The target is release factor glutamine methyltransferase from Buchnera aphidicola, an enzyme that methylates translation release factors. The binding site combines the face of a helix, rich in leucine, tyrosine and lysine, with neighbouring strands and loops.

Target sequence: MNIITWLSYARKKLSNSLTAKLDSEVLLCFVLKISKKDLFYKNKKKIKIKYLLILNNFLFRRVLGEPIAYIIKKKEFWSLSLFVSSYVLIPRPETEILVEQVLLKVSSTKNSILELGTGSGAISLALASENSQLKIIGTDISLYALLIAKYNADKLNLNNVKFIYSNWFQNIPIKKFHIIVCNPPYLSRKDFKNSCSNISFEPYSALVSGNSGIECIEYIIKNSFQYFVSSGWLYIEHCYKQTKLVHNIFKNNFFINIVSVKDYSNRNRITYGYLNK

The starting design is a helical minibinder of 94 residues: SHFARVMARQFELARELARAILDPDSTQEDVGDALDEFAQFADDDPELTDAERRRFFRTQRKIVRAFMTMMDEGETLADFDERLEAIREEADAE

Folding the sequences together gives this model.
């Protein structure tokens, strides 16, 4: 079986997927360690049996719905190649907007950043890669997420970030940060049950926030004030349907200059606000 | 005893994960497979009591902290083995 034949076979097996062609090519390039350009120049080359067995195993997992990122244990985020596994949320493209917005507020004197719920370390590592003067603490309640985040930091040679265990703020020093950033779980239990996507393979606790989806966001905004040095910015990713409610929670907790930022689909994704103590 | 075998396996899998992390020839798949084994092998063990599960997870936390120290300080596998042995001795004393 050669590359052309396998790609045709894989696309037929994935025929119900809108990404069948892309997924087939990603799996093939990963296993054979070749570029997409090589797909067109080497496409009649026979695939060695040991690689064919791996390819068919990966294809079977993908047919069952397992995300590509978990199958190949890799996700690109902010042009960083991150190791991922089922213990962490797969970084979302829209979350890069959170990194962009934070970078607009940093300076030589406003460079201490707390990330809550770091997962794979995607946000913290993206920030660390852009500015070596930033001092970043990423936190998570999952020990395996912290191990993954630390492994990614080491592999990327990023030394201006630390990862520590914390249930939200419970192990966080007060009056230390200029910026607090979080991509919290924000799905309701109903929204999770109604989802028909690959999210069932991701950690439930990384996706779902109580019955309403707002519980984590509300907790974070309400309890953040004492962790700023004197003043600072809080950044929260959320569902676009939550925008009005998130604004009200910021306002009710004495944040000012509250701004919502849209993603590339023109939907509000991020809200941030300023707290002046 | 069963618990003693579970704990022995825990430390064996921890060492295999450290080896995968430190070996420059390891792929991300090699690290991922070692992590999956370390993290999951006792998850569904019906023979562990609640007290034994708490001891297991307390030890798991100490081992994860040792991994993070290993990477922070650029430790060798031999350095990590010393940390792992200290953790084992503390667990046995409990």
């Amino acid at each position: 079986m050669n590359i052309i034949t396998w790609l045709s076979y894989a696309r037929k097996k994935l025929s119900n997927s809108l990404t069948a062609k892309l997924d087939s090519e990603v799996l093939l390039c990963f296993v054979l360690k070749i570029s997409k350009k090589d797909l067109f120049y080497k496409n009649k080359k026979k695939i060695k049996i040991k690689y064919l067995l791996i390819l068919n195993n990966f294809l079977f997992r993908r047919v069952l719905g397992e995300p590509i990122a978990y199958i190949i244990k890799k996700k690109e985020f902010w042009s960083l190649s991150l190791f991922v596994s089922s213990y962490v949320l797969i970084p979302r493209p829209e979350t890069e907007i959170l990194v962009e917005q934070v970078l607009l507020k940093v300076s030589s004197t406003k460079n201490s950043i707390l990330e809550l719920g770091t997962g794979s370390g995607a946000i913290s590592l993206a920030l660390a890669s852009e500015n070596s003067q930033l001092k970043i603490i990423g936190t998570d309640i999952s020990l395996y997420a912290l191990l993954i985040a630390k492994y990614n930091a080491d592999k990327l040679n990023l030394n201006n970030v630390k990862f520590i265990y914390s249930n939200w703020f419970q192990n966080i020093p007060i009056k230390k940060f200029h910026i607090i950033v979080c991509n919290p779980p924000y799905l309701s239990r109903k929204d999770f049950k109604n989802s028909c996507s690959n999210i069932s393979f991701e950690p439930y606790s990384a996706l779902v926030s109580g019955n309403s989806g707002i519980e984590c966001i509300e907790y974070i905004i309400k309890n953040s004030f004492q962790y700023f040095v004197s003043s600072g910015w809080l950044y929260i990713e959320h569902c676009y349907k939550q925008t009005k409610l998130v604004h009200n929670i910021f306002k009710n907790n004495f944040f000012i200059n509250i701004v919502s930022v849209k993603d590339y689909s023109n939907r509000n994704r991020i809200t941030y606000g300023y707290l002046n103590k | 005893s069963h618990f003693a075998r579970v704990m022995a396996r825990q430390f064996e899998l921890a060492r295999e994960l450290a080896r995968a992390i430190l070996d420059p020839d390891s792929t991300q798949e090699d690290v991922g497979d070692a992590l999956d084994e370390f993290a999951q092998f006792a998850d569904d063990d019906p023979e562990l009591t609640d007290a034994e599960r708490r001891r297991f997870f307390r030890t798991q936390r100490k081992i994860v902290r040792a991994f993070m120290t290993m990477m922070d300080e650029g430790e060798t596998l031999a350095d990590f083995d010393e940390r792992l042995e200290a953790i084992r001795e503390e667990a046995d004393a409990e």

The binder's third helix lies along the target helix carrying Leu143 to Asp154, while its second helix reaches across to target Lys73, Phe83 and Tyr87. All structures and binding outcomes here are computed, not measured. Each mutant is compared with the baseline, the best design up to that point.

## Mutant 1: L17S

Leu17, in the binder's first helix, only grazes target Leu147. If L17S is introduced, what happens to binding?

Result: Predicted binding decreases, and the starting design remains the baseline. Ser17 makes no lasting contact with the target. Binder Leu35 loses target Ile148, although binder Asp33 gains a salt bridge to target Lys73. Since the leucine contributes little directly, it may matter more for holding the binder's helices together.

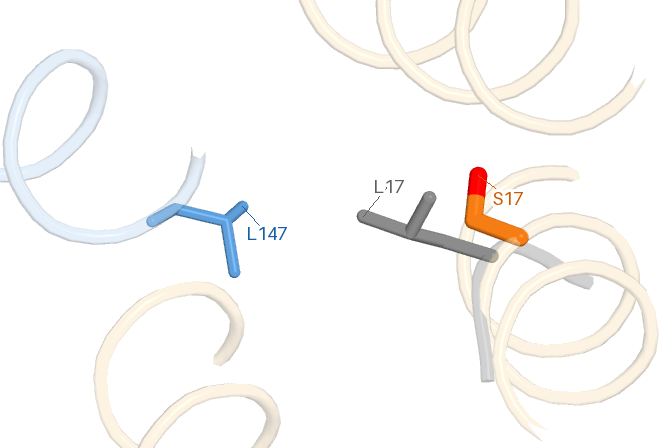
L17S beside target Leu147, with the old side chain in gray, the new one in orange and the target in blue. Dashes in these pictures mark polar contacts in a single prediction; the discussion ignores those that don't recur across predictions.

## Mutant 2: D36L

Asp36, in the binder's second helix, forms a salt bridge with target Lys73. What is the expected outcome of D36L?

Result: Probably diminished binding, so Asp36 stays. Leu36 rests against target Tyr87, and binder Gln40 loses its hydrogen bond to that tyrosine. Binder Leu35 trades target Ile148 for Leu147. Binder Asp33 picks up Lys73, but apparently cannot make up for the lost polar interactions.

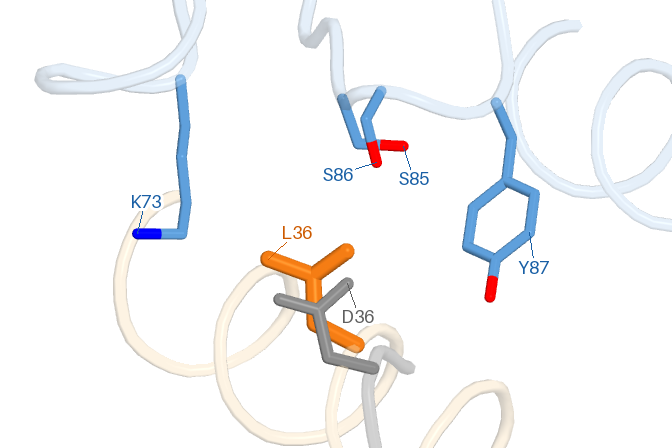
D36L with target Lys73, Ser85, Ser86 and Tyr87.

## Mutant 3: M68K

Met68, in the binder's third helix, nestles against target Leu146, Lys150 and Phe163. Would M68K beat the baseline?

Result: Probably not; it is predicted to fall far short and is dropped. Lys68 hydrogen-bonds to the backbone of Phe163 but gives up the methionine's packing. A positive charge is likely costly on this largely nonpolar patch, especially beside Lys150.

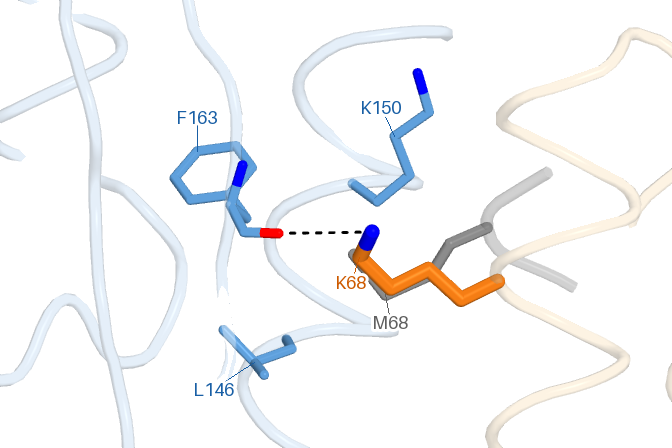
M68K with target Leu146, Lys150 and Phe163.

## Mutant 4: R61E

Arg61, in the binder's third helix, leans on target Leu143. Should R61E be a priority when choosing binders to make?

Result: Yes; predicted binding rises, and R61E joins the baseline. Glu61 still touches Leu143, and binder Arg65 now does too. Glutamate may steady Arg65 one helical turn away, and its charge may better suit this lysine-rich target, though it forms no salt bridge across the interface.

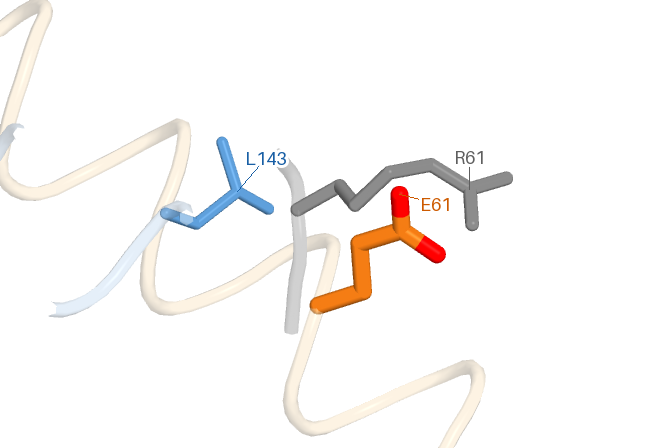
R61E beside target Leu143.

## Mutant 5: V64W

In the current baseline, Val64 of the binder's third helix sits against target Leu143 and Tyr144. What happens to binding with V64W?

Result: Computed binding drops sharply, so Val64 is retained. Trp64 touches both residues and adds target Leu147, which binder Ile21 also reaches. However, binder Leu35 and Phe38 lose Tyr144, and binder Gln28 loses its hydrogen bond to the backbone of target Lys73. The bulky ring seems to push the second helix out of position.

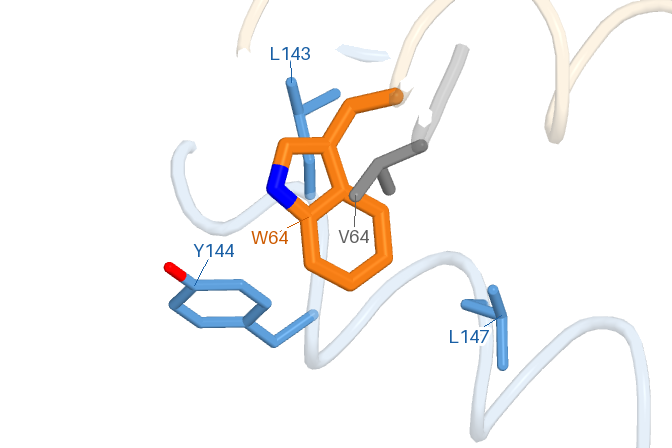
V64W with target Leu143, Tyr144 and Leu147.

## Mutant 6: D36N

D36N puts a neutral amide of similar size in place of the binder aspartate that pairs with target Lys73. What outcome should be expected?

Result: Predicted binding is greatly diminished, and the baseline stands. The model cannot place this mutant on the target reliably, so its contacts cannot be interpreted. Taken with D36L, the result suggests that the negative charge matters here and that shape alone is not enough.

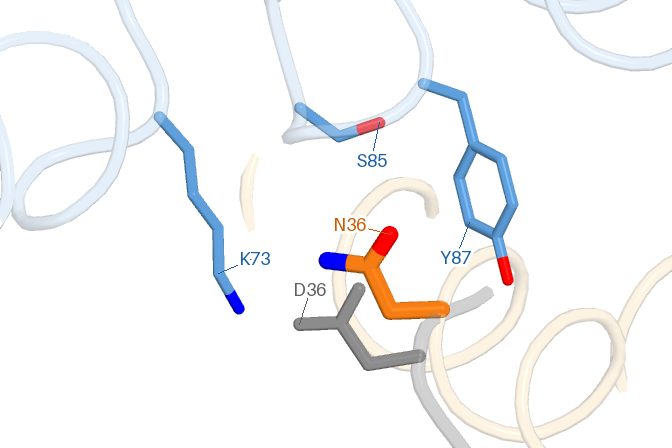
D36N with target Lys73, Ser85 and Tyr87.

## Mutant 7: M68Q

Binder Met68 now lies against target Leu146, Leu147 and Lys150. If M68Q were built, would it outperform the baseline?

Result: Probably not; its modelled binding is weaker, and Met68 stays. Gln68 forms a hydrogen bond to the backbone of target Leu143 but loses the packing. As with lysine, a backbone hydrogen bond appears to be a poor exchange for hydrophobic contact, even without an added charge.

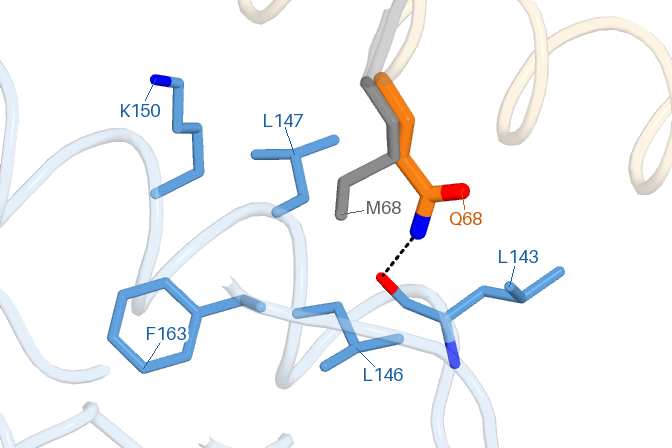
M68Q with target Leu143, Leu146, Leu147, Lys150 and Phe163.

## Mutant 8: M71Y

Met71, near the end of the binder's third helix, contacts target Leu147, Lys150 and Tyr151. Does M71Y deserve priority?

Result: Not particularly; predicted binding is about the same, and the mutation is not kept. Tyr71 retains those contacts and adds target Asp154, while binder Gln28 gains Tyr151. There seems to be room for a ring, but the extra contacts bring no clear benefit.

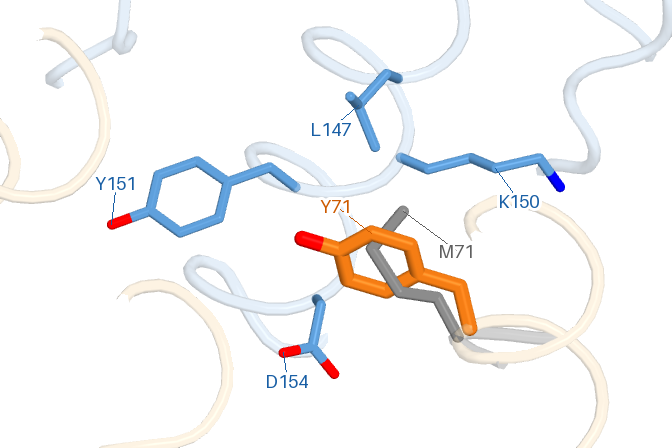
M71Y with target Leu147, Lys150, Tyr151 and Asp154.

## Mutant 9: M71L

Suppose the same binder methionine, against target Leu147, Lys150 and Tyr151, becomes leucine instead. What does M71L do to binding?

Result: Predicted binding increases, making R61E+M71L the baseline. Leu71 keeps Lys150 and Tyr151 but no longer reaches Leu147, so the contacts alone do not explain the gain. One possibility is that leucine, less flexible than methionine and more compact than tyrosine, settles into place at lower cost.

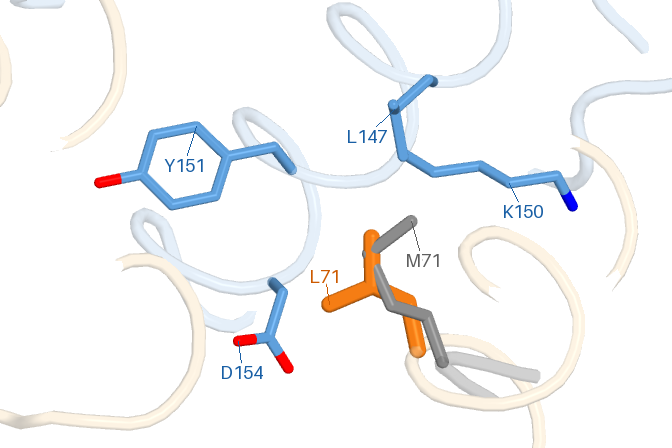
M71L with target Leu147, Lys150, Tyr151 and Asp154.

## Mutant 10: I21L

Ile21, in the binder's first helix, touches target Tyr151. What is the expected effect of I21L?

Result: Probably unchanged binding, so Ile21 remains. Leu21 meets the same tyrosine, and binder Val31 gains contact with target Phe83. The two isomers appear to offer an equally suitable nonpolar surface.

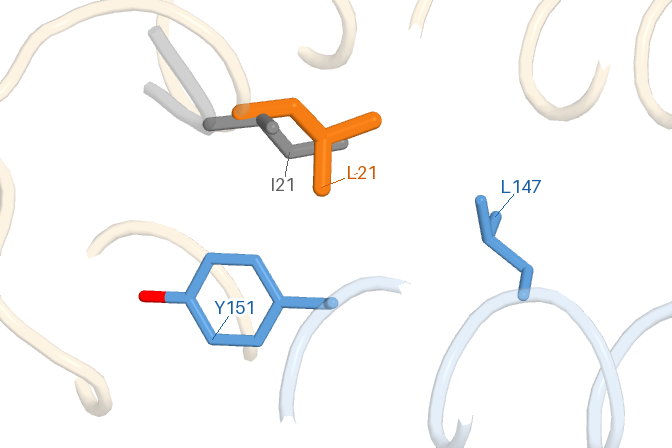
I21L with target Leu147 and Tyr151.

## Mutant 11: E61I

Binder Glu61 rests on target Leu143. Would an E61I mutant bind better than the baseline?

Result: Probably not; it is computed to be far weaker, and Glu61 is kept. Ile61 still touches Leu143, but binder Arg65 loses that contact and binder Leu35 loses target Tyr144. Arginine, glutamate and isoleucine all reach Leu143, so glutamate's advantage more likely comes from its charge or its support of Arg65.

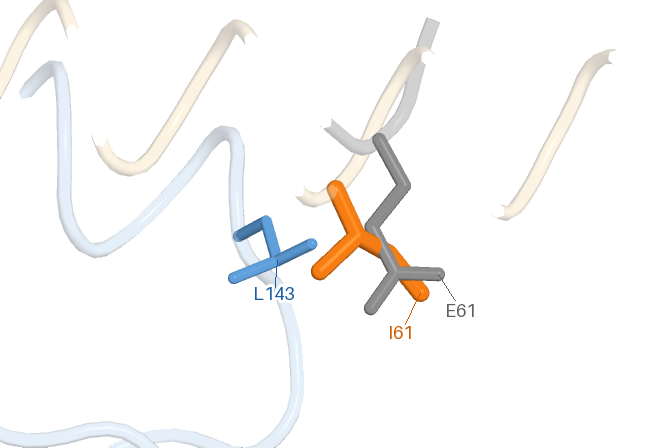
E61I beside target Leu143.

## Mutant 12: Q28F

Gln28, at the start of the binder's second helix, hydrogen-bonds to the backbone of target Lys73 and touches target Phe83. Is Q28F worth prioritizing?

Result: Yes; predicted binding rises substantially, and the baseline becomes Q28F+R61E+M71L. Phe28 gives up the hydrogen bond but fits among target Lys73, Lys74, Ser81, Leu82, Phe83 and Tyr151. Binder Val31 also gains Phe83. The ring probably fills a recess between the target's strands and helix that glutamine leaves partly empty.

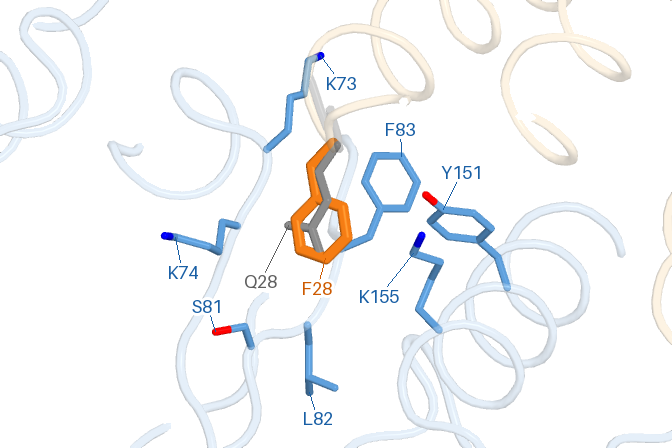
Q28F with target Lys73, Lys74, Ser81, Leu82, Phe83, Tyr151 and Lys155.

## Mutant 13: F28Y

F28Y adds a hydroxyl to the binder ring that sits among target Lys73, Lys74, Ser81, Leu82, Phe83 and Tyr151. How does binding respond?

Result: Modelled binding stays about level, and Phe28 remains in the baseline. Tyr28 preserves most of the packing, reaches target Lys155 and hydrogen-bonds to the backbone of Ser81. That bond may only repay the cost of taking the hydroxyl out of water.

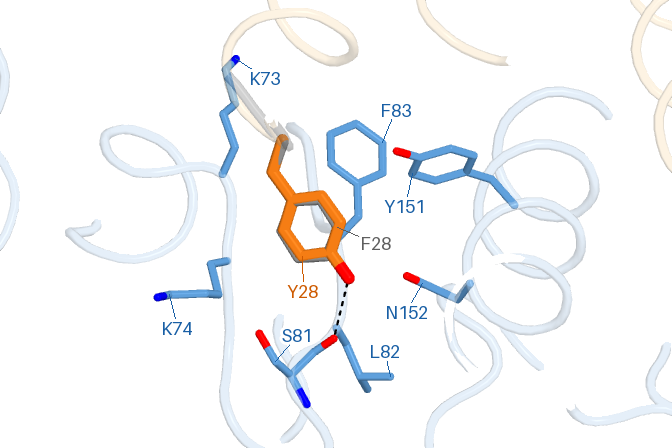
F28Y with target Lys73, Lys74, Ser81, Leu82, Phe83, Tyr151 and Asn152.

## Mutant 14: M68D

Binder Met68 covers target Leu146, Leu147 and Lys150. What is the likely outcome of M68D?

Result: Binding is expected to be much diminished, so the baseline holds. Asp68 only brushes those residues and target Leu143. Binder Gln40 loses its hydrogen bond to target Tyr87, and binder Leu71 loses a contact it makes with target Asp154 in this baseline. No salt bridge forms with Lys150, and aspartate is probably too short and polar for this patch.

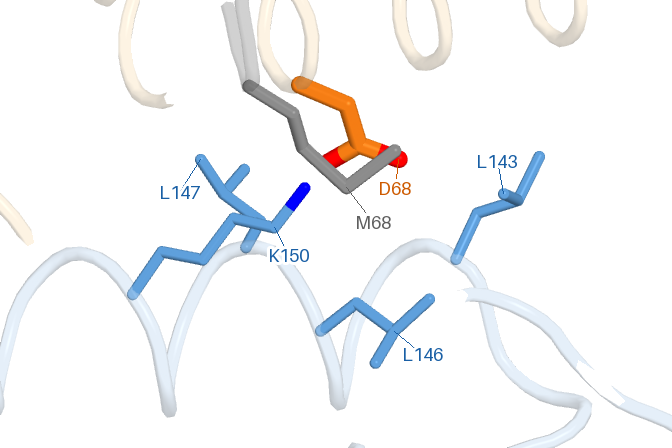
M68D with target Leu143, Leu146, Leu147 and Lys150.

## What the target wants

The best design is Q28F+R61E+M71L. Its interface is modelled with confidence, and it is predicted to bind far better than the start.

Final sequence: SHFARVMARQFELARELARAILDPDSTFEDVGDALDEFAQFADDDPELTDAERRRFFRTQEKIVRAFMTMLDEGETLADFDERLEAIREEADAE

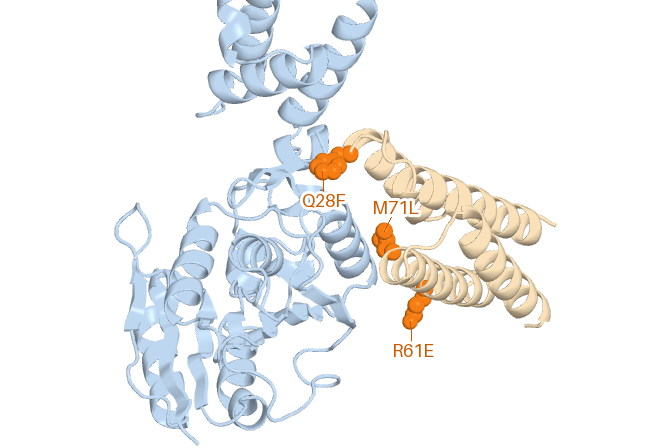
The final complex, with the target in pale blue, the binder in pale orange and the side chains of Q28F+R61E+M71L as orange spheres.

The predictions favor a well-fitted nonpolar interface. Binder position 28 does best with an aromatic ring, phenylalanine or tyrosine, beside target Phe83 and Tyr151. Along the target helix, the preferred binder residues are a small valine at 64, methionine at 68 and leucine at 71, with either isoleucine or leucine at 21. Binder Leu35, Phe38, Ala39 and Phe67 extend this surface, though no mutation tests them.

The predictions also favor acidic binder residues at two positions: Asp36, paired with target Lys73, and Glu61, beside target Leu143. Hydrogen bonds from binder Gln40 and Gln60 to target Tyr87 and Tyr144, and a salt bridge from binder Asp72 to target Lys150, are present but untested.

The changes predicted to hurt are polar or charged residues at binder position 68, tryptophan at 64, loss of the negative charge at 36 or 61, and serine in place of Leu17, even though that leucine hardly meets the target.